Researcher: The target is the regulatory protein RecX from Planctomycetota, possibly a single domain of it. The site is a mostly helical surface that mixes nonpolar and charged side chains, and the binder is a nanobody, numbered sequentially along its chain.

Target: MSQNRSAHQDRIIKNYYKNRDAIGVQKAMESVTELYFAEGKKRETLWKRLCSHLEKAGFSEAQIKHLREQDDPALVAEALNKFA

Starting nanobody: EVQLVESGGGLVQAGGSLRLFCAASGFTLSNYLVAWLRQAPGKRREWVAYITASGTTEYADSVRDRFTISRDNAKNTVSLQMNSLKPEDTAIYFCAAAALQWSERRGRLELPVHWGQGTQVTVSS

Here is the predicted structure of the unmutated complex.
């Protein structure tokens, strides 16, 4: 669905998506650092939070599922590196 | 020189308390997650607690409600208050500082981890 928008409106929408992605990426990076240390039930809780952050950062459901199955914070860091 | 140094370890009776300190020199802890880990004789190093740069704290189930981690950015330190100590808490306690950072040299995100040398905690029955 296309919409007629002013250049100003386009800039606001772009900044919103950029800011939303940036906030999600920042939260994901923090969660990766936590995952480096956490074990057991805490690690499971962190994965749930990380998956939510990855969704907000713009990762697809398939990408998130794959990363969760690998259970390796280094692979998430690599994915964040390629996404940025 | 980048360095983390633990202090505050010692011998304490079961039921007692100790406070450990982790002090950084050569870098600022305020942007780092700081974790405490411990290693008992013959066992793997296990995490105990961490505090994120934003102040979020998390604890291993075995120490929850007995240990409290806190950050003092003005002193560039993190501490671990350990209450109601048990003989099974006996271990070498290490602090570590980590932050996922962009490496200009490698052109990628990396997770450097700085480790302290450890401080002995012994809890006698």

Modeller: The structures and binding effects here, however plausible, are computed rather than measured. At the start, nanobody residues including L33, A35, L37 and A96 surround target F37. CDR2 faces target E34, K42 and R49, while CDR3 reaches target M29, Y36 and N81.

Researcher: What does T56->R/T57->I/L100->V do?

Modeller: It scores above the start and becomes the parent. In CDR2, R56 adds a salt bridge to target E34 where threonine had no steady contact, though it also nears the like-charged target R49. Position 57 stays off the interface. In CDR3, V100 keeps leucine's contact with target M29, adding V32 and a backbone hydrogen bond to T33. Either set of new contacts could contribute.

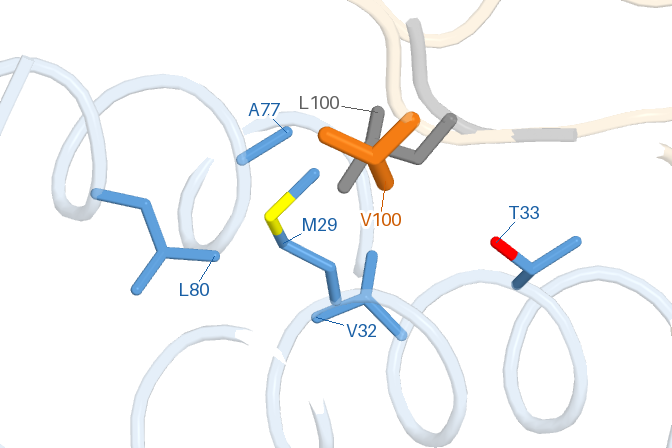
L100->V beside target M29, V32 and T33, with the old side chain gray, the new one orange and target residues blue. Each close-up shows one of several predicted models, with close polar atoms joined by dashes; the text counts only contacts that most of the models share.

Researcher: How does L33->R/L109->W fare?

Modeller: It is a predicted loss, so the parent stays. In CDR1, R33 gains a salt bridge to target E34 but puts a charge against F37, where leucine may fit better. In CDR3, W109 leaves target L80 and A84 for V25, Q26 and M29. Framework W47 also loses target F37.

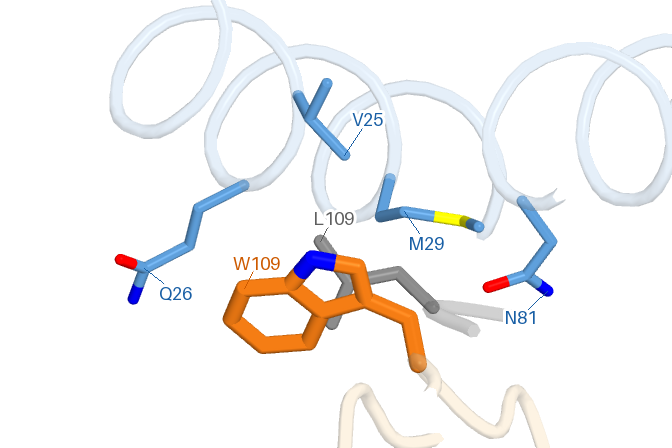
L109->W near target V25, Q26, M29 and N81, with the old binder laid onto the new pose.

Researcher: And A53->N/R108->H?

Modeller: That scores below the parent and is dropped. CDR2 position 53 only grazes target E30 with either residue. In CDR3, histidine gives up arginine's salt bridge to target E78 for a faint contact with N81, plausibly the costlier change.

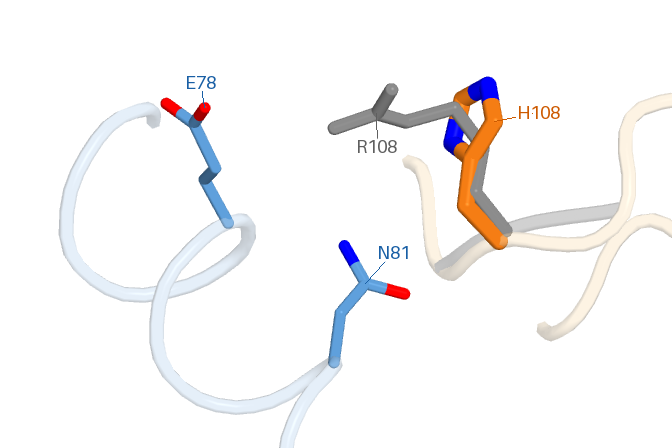
R108->H with target E78 and N81.

Researcher: What about A35->V/V100->W?

Modeller: It is predicted to destabilize the complex strongly. CDR1 position 35 still meets target F37, and W100 forms hydrogen bonds to target M29 and T33. However, framework L37 loses target F37, and framework R44 loses its salt bridge to target E39. The added bulk may shift how the nanobody sits.

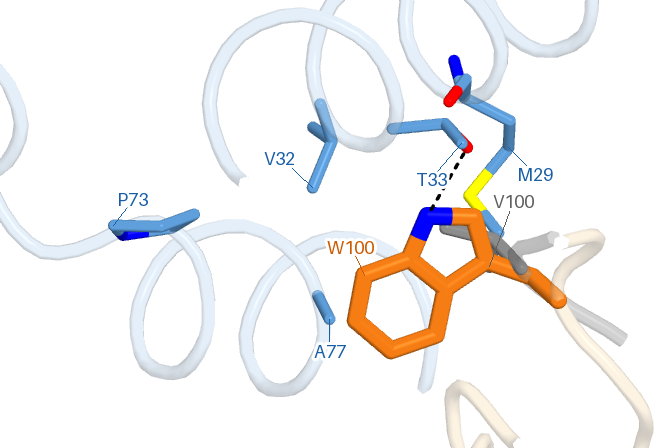
V100->W among target M29, V32, T33 and A77.

Researcher: What comes of T52->I/L109->S?

Modeller: A predicted gain, making this the new parent. In CDR2, I52 keeps target E34 but loses threonine's hydrogen bond to E30. S109 releases target L80 and A84 while retaining its backbone hydrogen bond to N81. Elsewhere, nanobody Y50, A98 and V100 gain target K42, T33 and A77, respectively, so better neighboring packing may outweigh the local losses.

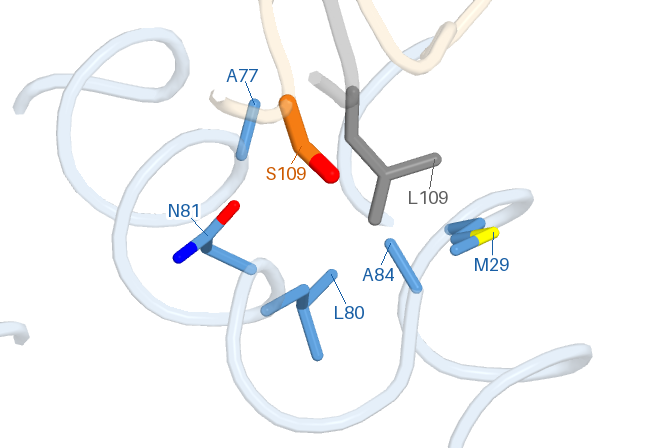
L109->S beside target L80, N81 and A84.

Researcher: How does I52->T/A99->G compare?

Modeller: It scores far below the parent. T52 regains target E30, and CDR3 position 99 only brushes target T33 either way, but nanobody Y50 and A98 lose their new contacts. Glycine may loosen the loop, although its effect is not isolated.

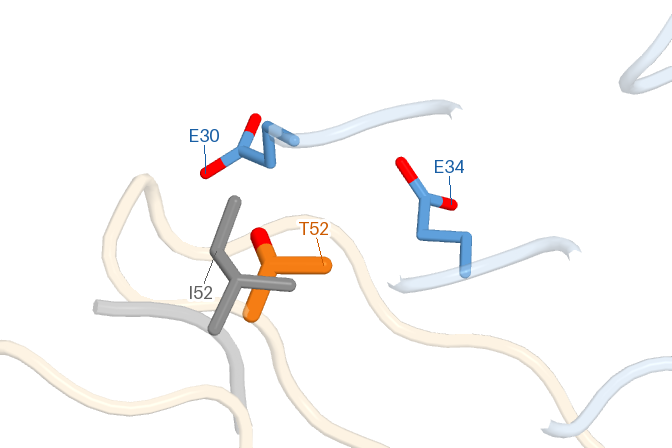
I52->T with target E30 and E34.

Researcher: And R56->T/L111->F?

Modeller: This is a large predicted loss. T56 gives up the salt bridge to target E34. In CDR3, L111 lies against target V32, Y36, P73 and A74; phenylalanine trades P73 for T33 and A77, while nanobody V100 loses target A77. Both lost charge pairing and crowding are plausible causes.

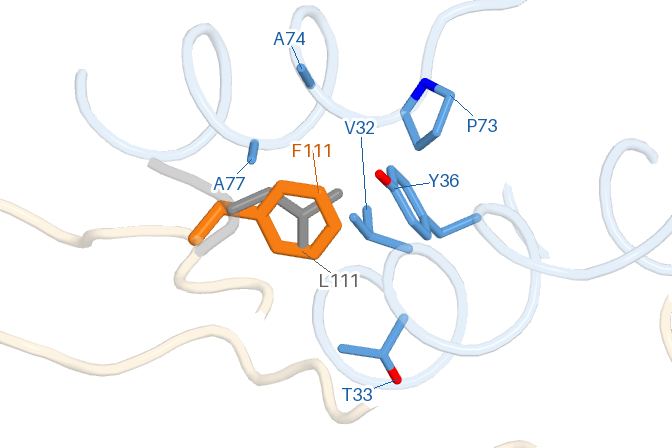
L111->F among target V32, Y36, P73, A74 and A77.

Researcher: What happens with S54->P/G107->H?

Modeller: The variant scores far below the parent. S54 in CDR2 and G107 in CDR3 only skim target E30 and N81, respectively, and the variant has no reliable bound structure to compare. Adding proline and removing glycine both restrict the backbone, which might distort these loops.

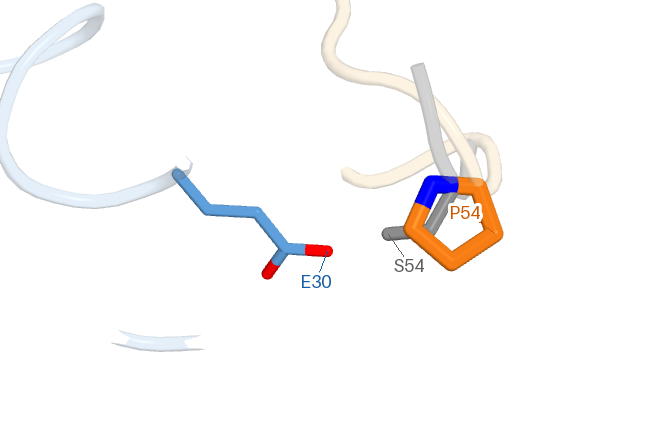
S54->P near target E30, with the variant laid onto the parent's pose.

Researcher: What about S109->K/E110->F?

Modeller: This CDR3 pair is predicted to destabilize the complex greatly. K109 keeps the backbone hydrogen bond to target N81 and reaches M29 and L80, while F110 loses glutamate's marginal contact with target A77. Nanobody Y50, A98 and W102 each lose packing, suggesting a cost beyond the mutated positions.

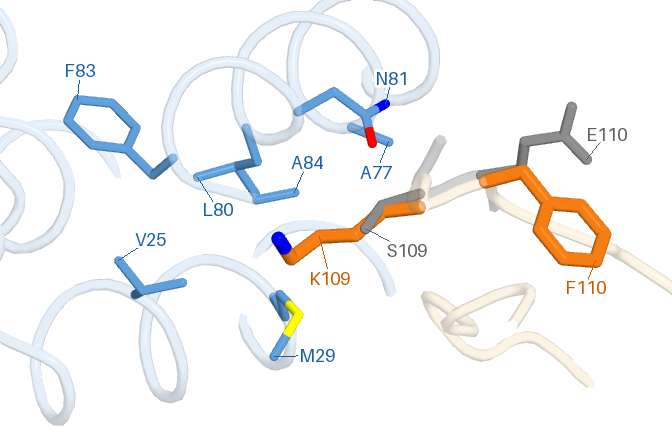
S109->K/E110->F near target M29, A77, L80 and N81, with the old binder laid onto the new pose.

Researcher: How does S54->N/V100->Y do?

Modeller: It brings a large predicted loss. N54 loses serine's light touch on target E30. Y100 forms a hydrogen bond to the backbone of target A77 but gives up V32, so a compact side chain may suit this nonpolar patch better.

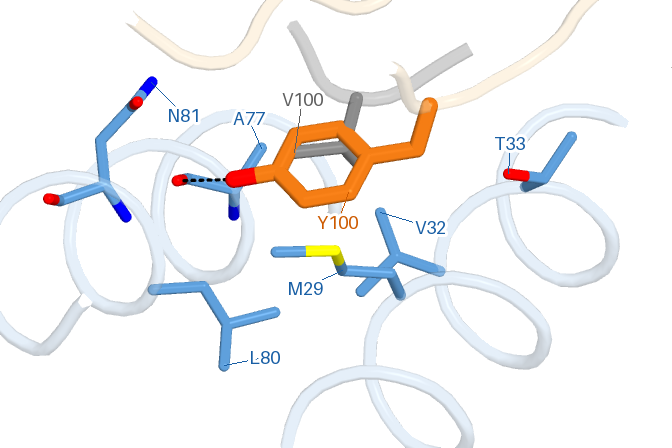
V100->Y beside target M29, V32 and A77.

Researcher: And W102->M/G107->L?

Modeller: These CDR3 mutations score far below the parent. M102 loses tryptophan's packing against target N81, while L107 now engages target M29, L80 and N81. Nanobody A98 and V100 lose target T33 and A77, respectively, perhaps because the loop rearranges.

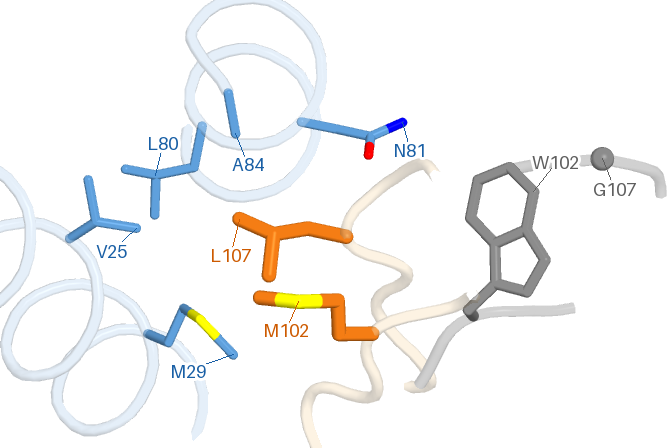
W102->M/G107->L near target M29, L80 and N81, with the old binder laid onto the new pose.

Researcher: What does L33->I/A99->L/W102->S give?

Modeller: A large predicted loss. In the parent, L33 rests against target T33, E34 and F37, A99 grazes target T33, and W102 meets target N81. The variant cannot be placed with confidence, so contacts cannot tell us which mutation matters.

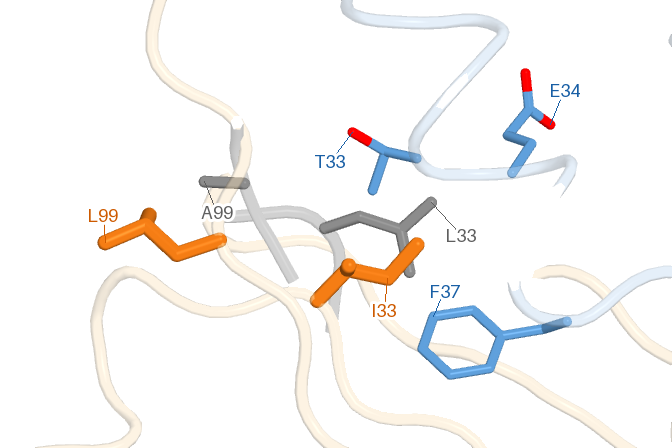
L33->I/A99->L with target T33, E34 and F37.

Researcher: How about V100->Q/L111->F?

Modeller: It is predicted to destabilize the complex markedly. Q100 exchanges nonpolar contacts with target M29, V32 and A77 for hydrogen bonds to E30 and T33, and F111 again loses target P73. The polar bonds may not repay the lost packing.

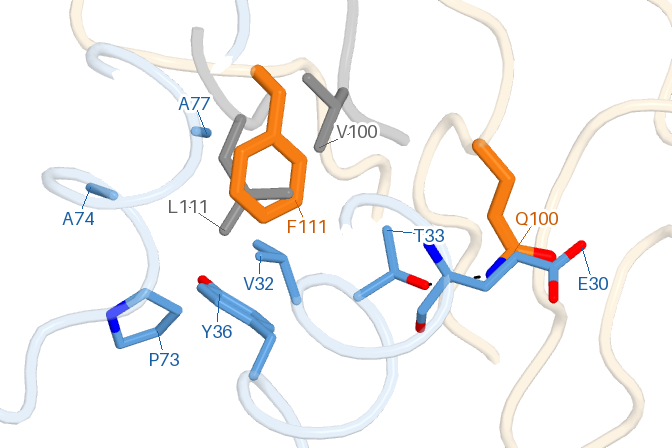
V100->Q/L111->F among target E30, V32, T33, Y36 and P73.

Researcher: And I52->T/V100->L?

Modeller: It scores far below the parent. No dependable pose shows what replaces I52 against target E34 or V100 against target M29, V32 and A77. Both replacements occur in the starting nanobody, so their effects may depend on the surrounding sequence.

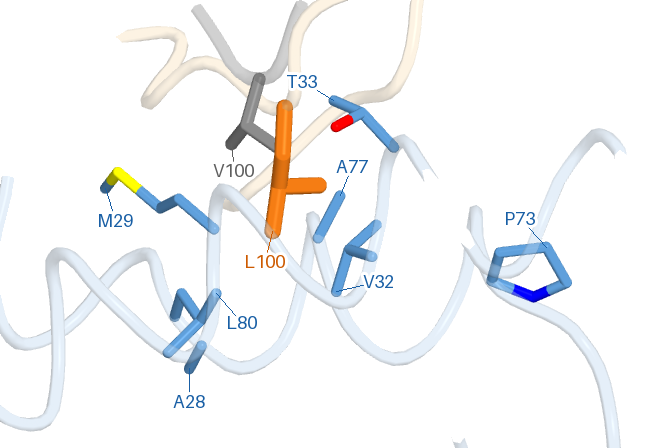
V100->L near target M29, V32 and A77, with the variant laid onto the parent's pose.

Researcher: What follows from S54->I/E110->S?

Modeller: The predicted loss is large. Only faint contacts with target E30 and A77 vanish at the mutated positions, which explains little. Nanobody Y50, A98 and V100 also lose packing, hinting at an indirect effect.

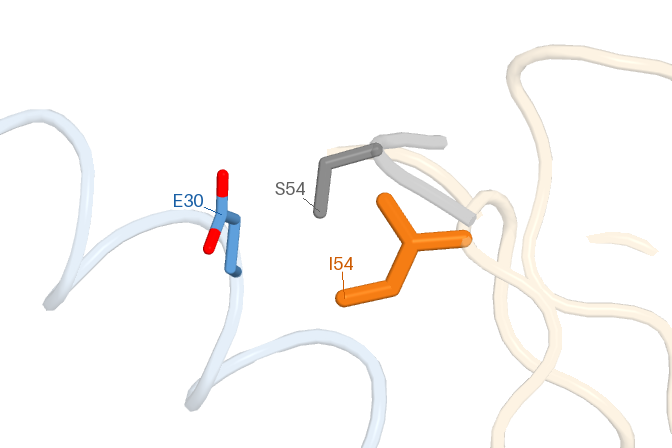
S54->I beside target E30.

Researcher: Where does L33->K/S109->R score?

Modeller: Far below the parent, with no trustworthy binding pose. Long, positive side chains replace the leucine against target F37 and the serine against target N81. That resembles the earlier R33 and K109 variants, though none isolates the cause.

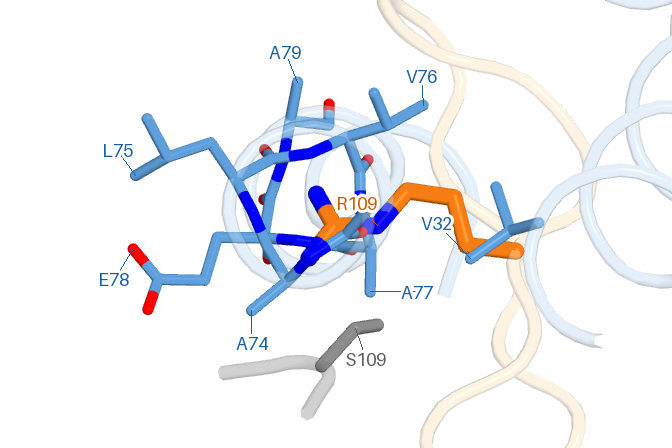
S109->R near target A74, A77 and E78, with the variant laid onto the parent's pose.

Researcher: What about Y50->K/E110->V?

Modeller: It is predicted to destabilize the complex strongly. In CDR2, Y50 forms a hydrogen bond to target E34 and lies against E34 and K42. Lysine hardly reaches that glutamate despite its opposite charge. Position 110 still just brushes target A77, so losing tyrosine seems the likelier cause.

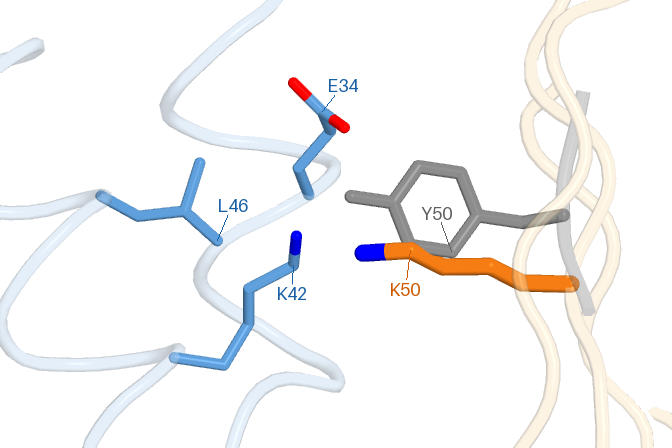
Y50->K with target E34, K42 and L46.

Researcher: And I52->T/P112->I?

Modeller: It is predicted to stabilize the complex and becomes the parent. T52 keeps target E34 and adds a hydrogen bond to E30, which also gains a backbone hydrogen bond from nanobody S54 and a salt bridge from R56. CDR3 position 112 has no steady contact before or after. Since I52->T also appears in losing variants, its partner mutation probably matters; removing proline may let CDR3 settle differently.

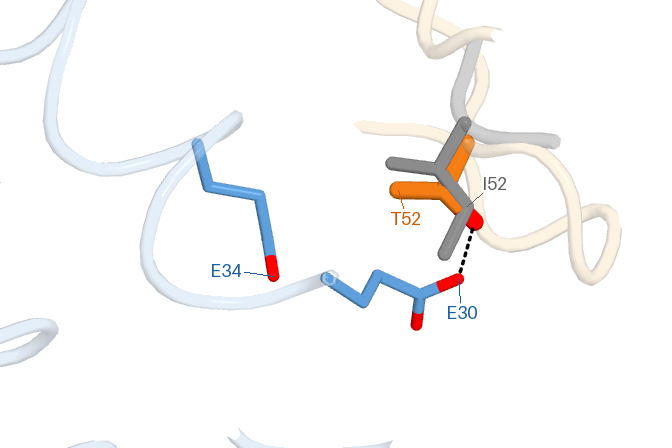
I52->T beside target E30 and E34.

Researcher: How does L33->W/A96->S fare?

Modeller: It scores far below the new parent, and its placement is uncertain. L33 and CDR3 residue A96 both touch target F37 in the parent. A bulky ring and a hydroxyl could disrupt that nonpolar enclosure.

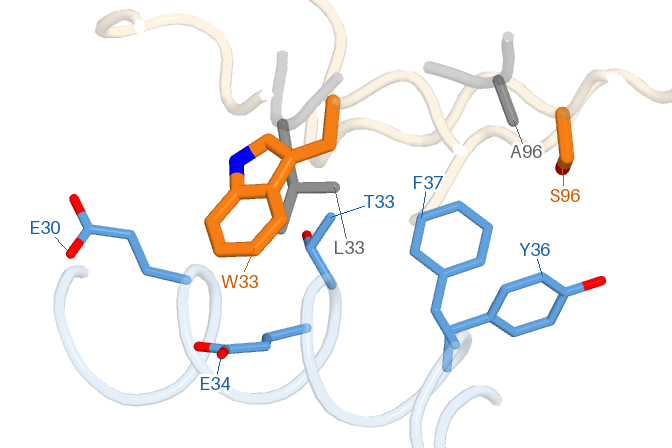
L33->W/A96->S near target T33, E34 and F37.

Researcher: Which design is best overall?

Modeller: The one carrying T56->R/T57->I/L100->V/L109->S/P112->I, with threonine restored at 52. It scores far above the start, and its interface is predicted confidently.

Final nanobody: EVQLVESGGGLVQAGGSLRLFCAASGFTLSNYLVAWLRQAPGKRREWVAYITASGRIEYADSVRDRFTISRDNAKNTVSLQMNSLKPEDTAIYFCAAAAVQWSERRGRSELIVHWGQGTQVTVSS

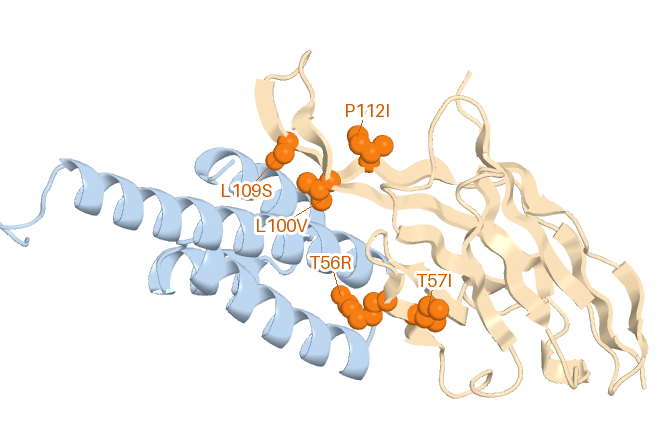
The final complex, with the target pale blue, the nanobody pale orange and side chains that differ from the start as orange spheres.

Researcher: What does this target want from a binder?

Modeller: The mutations come in groups, so individual preferences are inferences. The predictions favor a nonpolar enclosure for target F37, built from nanobody L33, A35, L37, A96, A98 and W115. For the acidic target E30 and E34, they favor hydroxyl groups at Y50, T52 and S54 and a positive R56. In CDR3, they favor compact V100 against target M29, V32 and A77, aliphatic L111 against target Y36 and P73, and small S109 alongside W102 at target N81.

They disfavor variants with charge or extra bulk at nanobody position 33, larger or polar residues at 100, phenylalanine at 111, or lysine at 50. Even lightly contacting loop residues such as A99, G107 and E110 deserve caution, since the variants replacing them all show large predicted losses.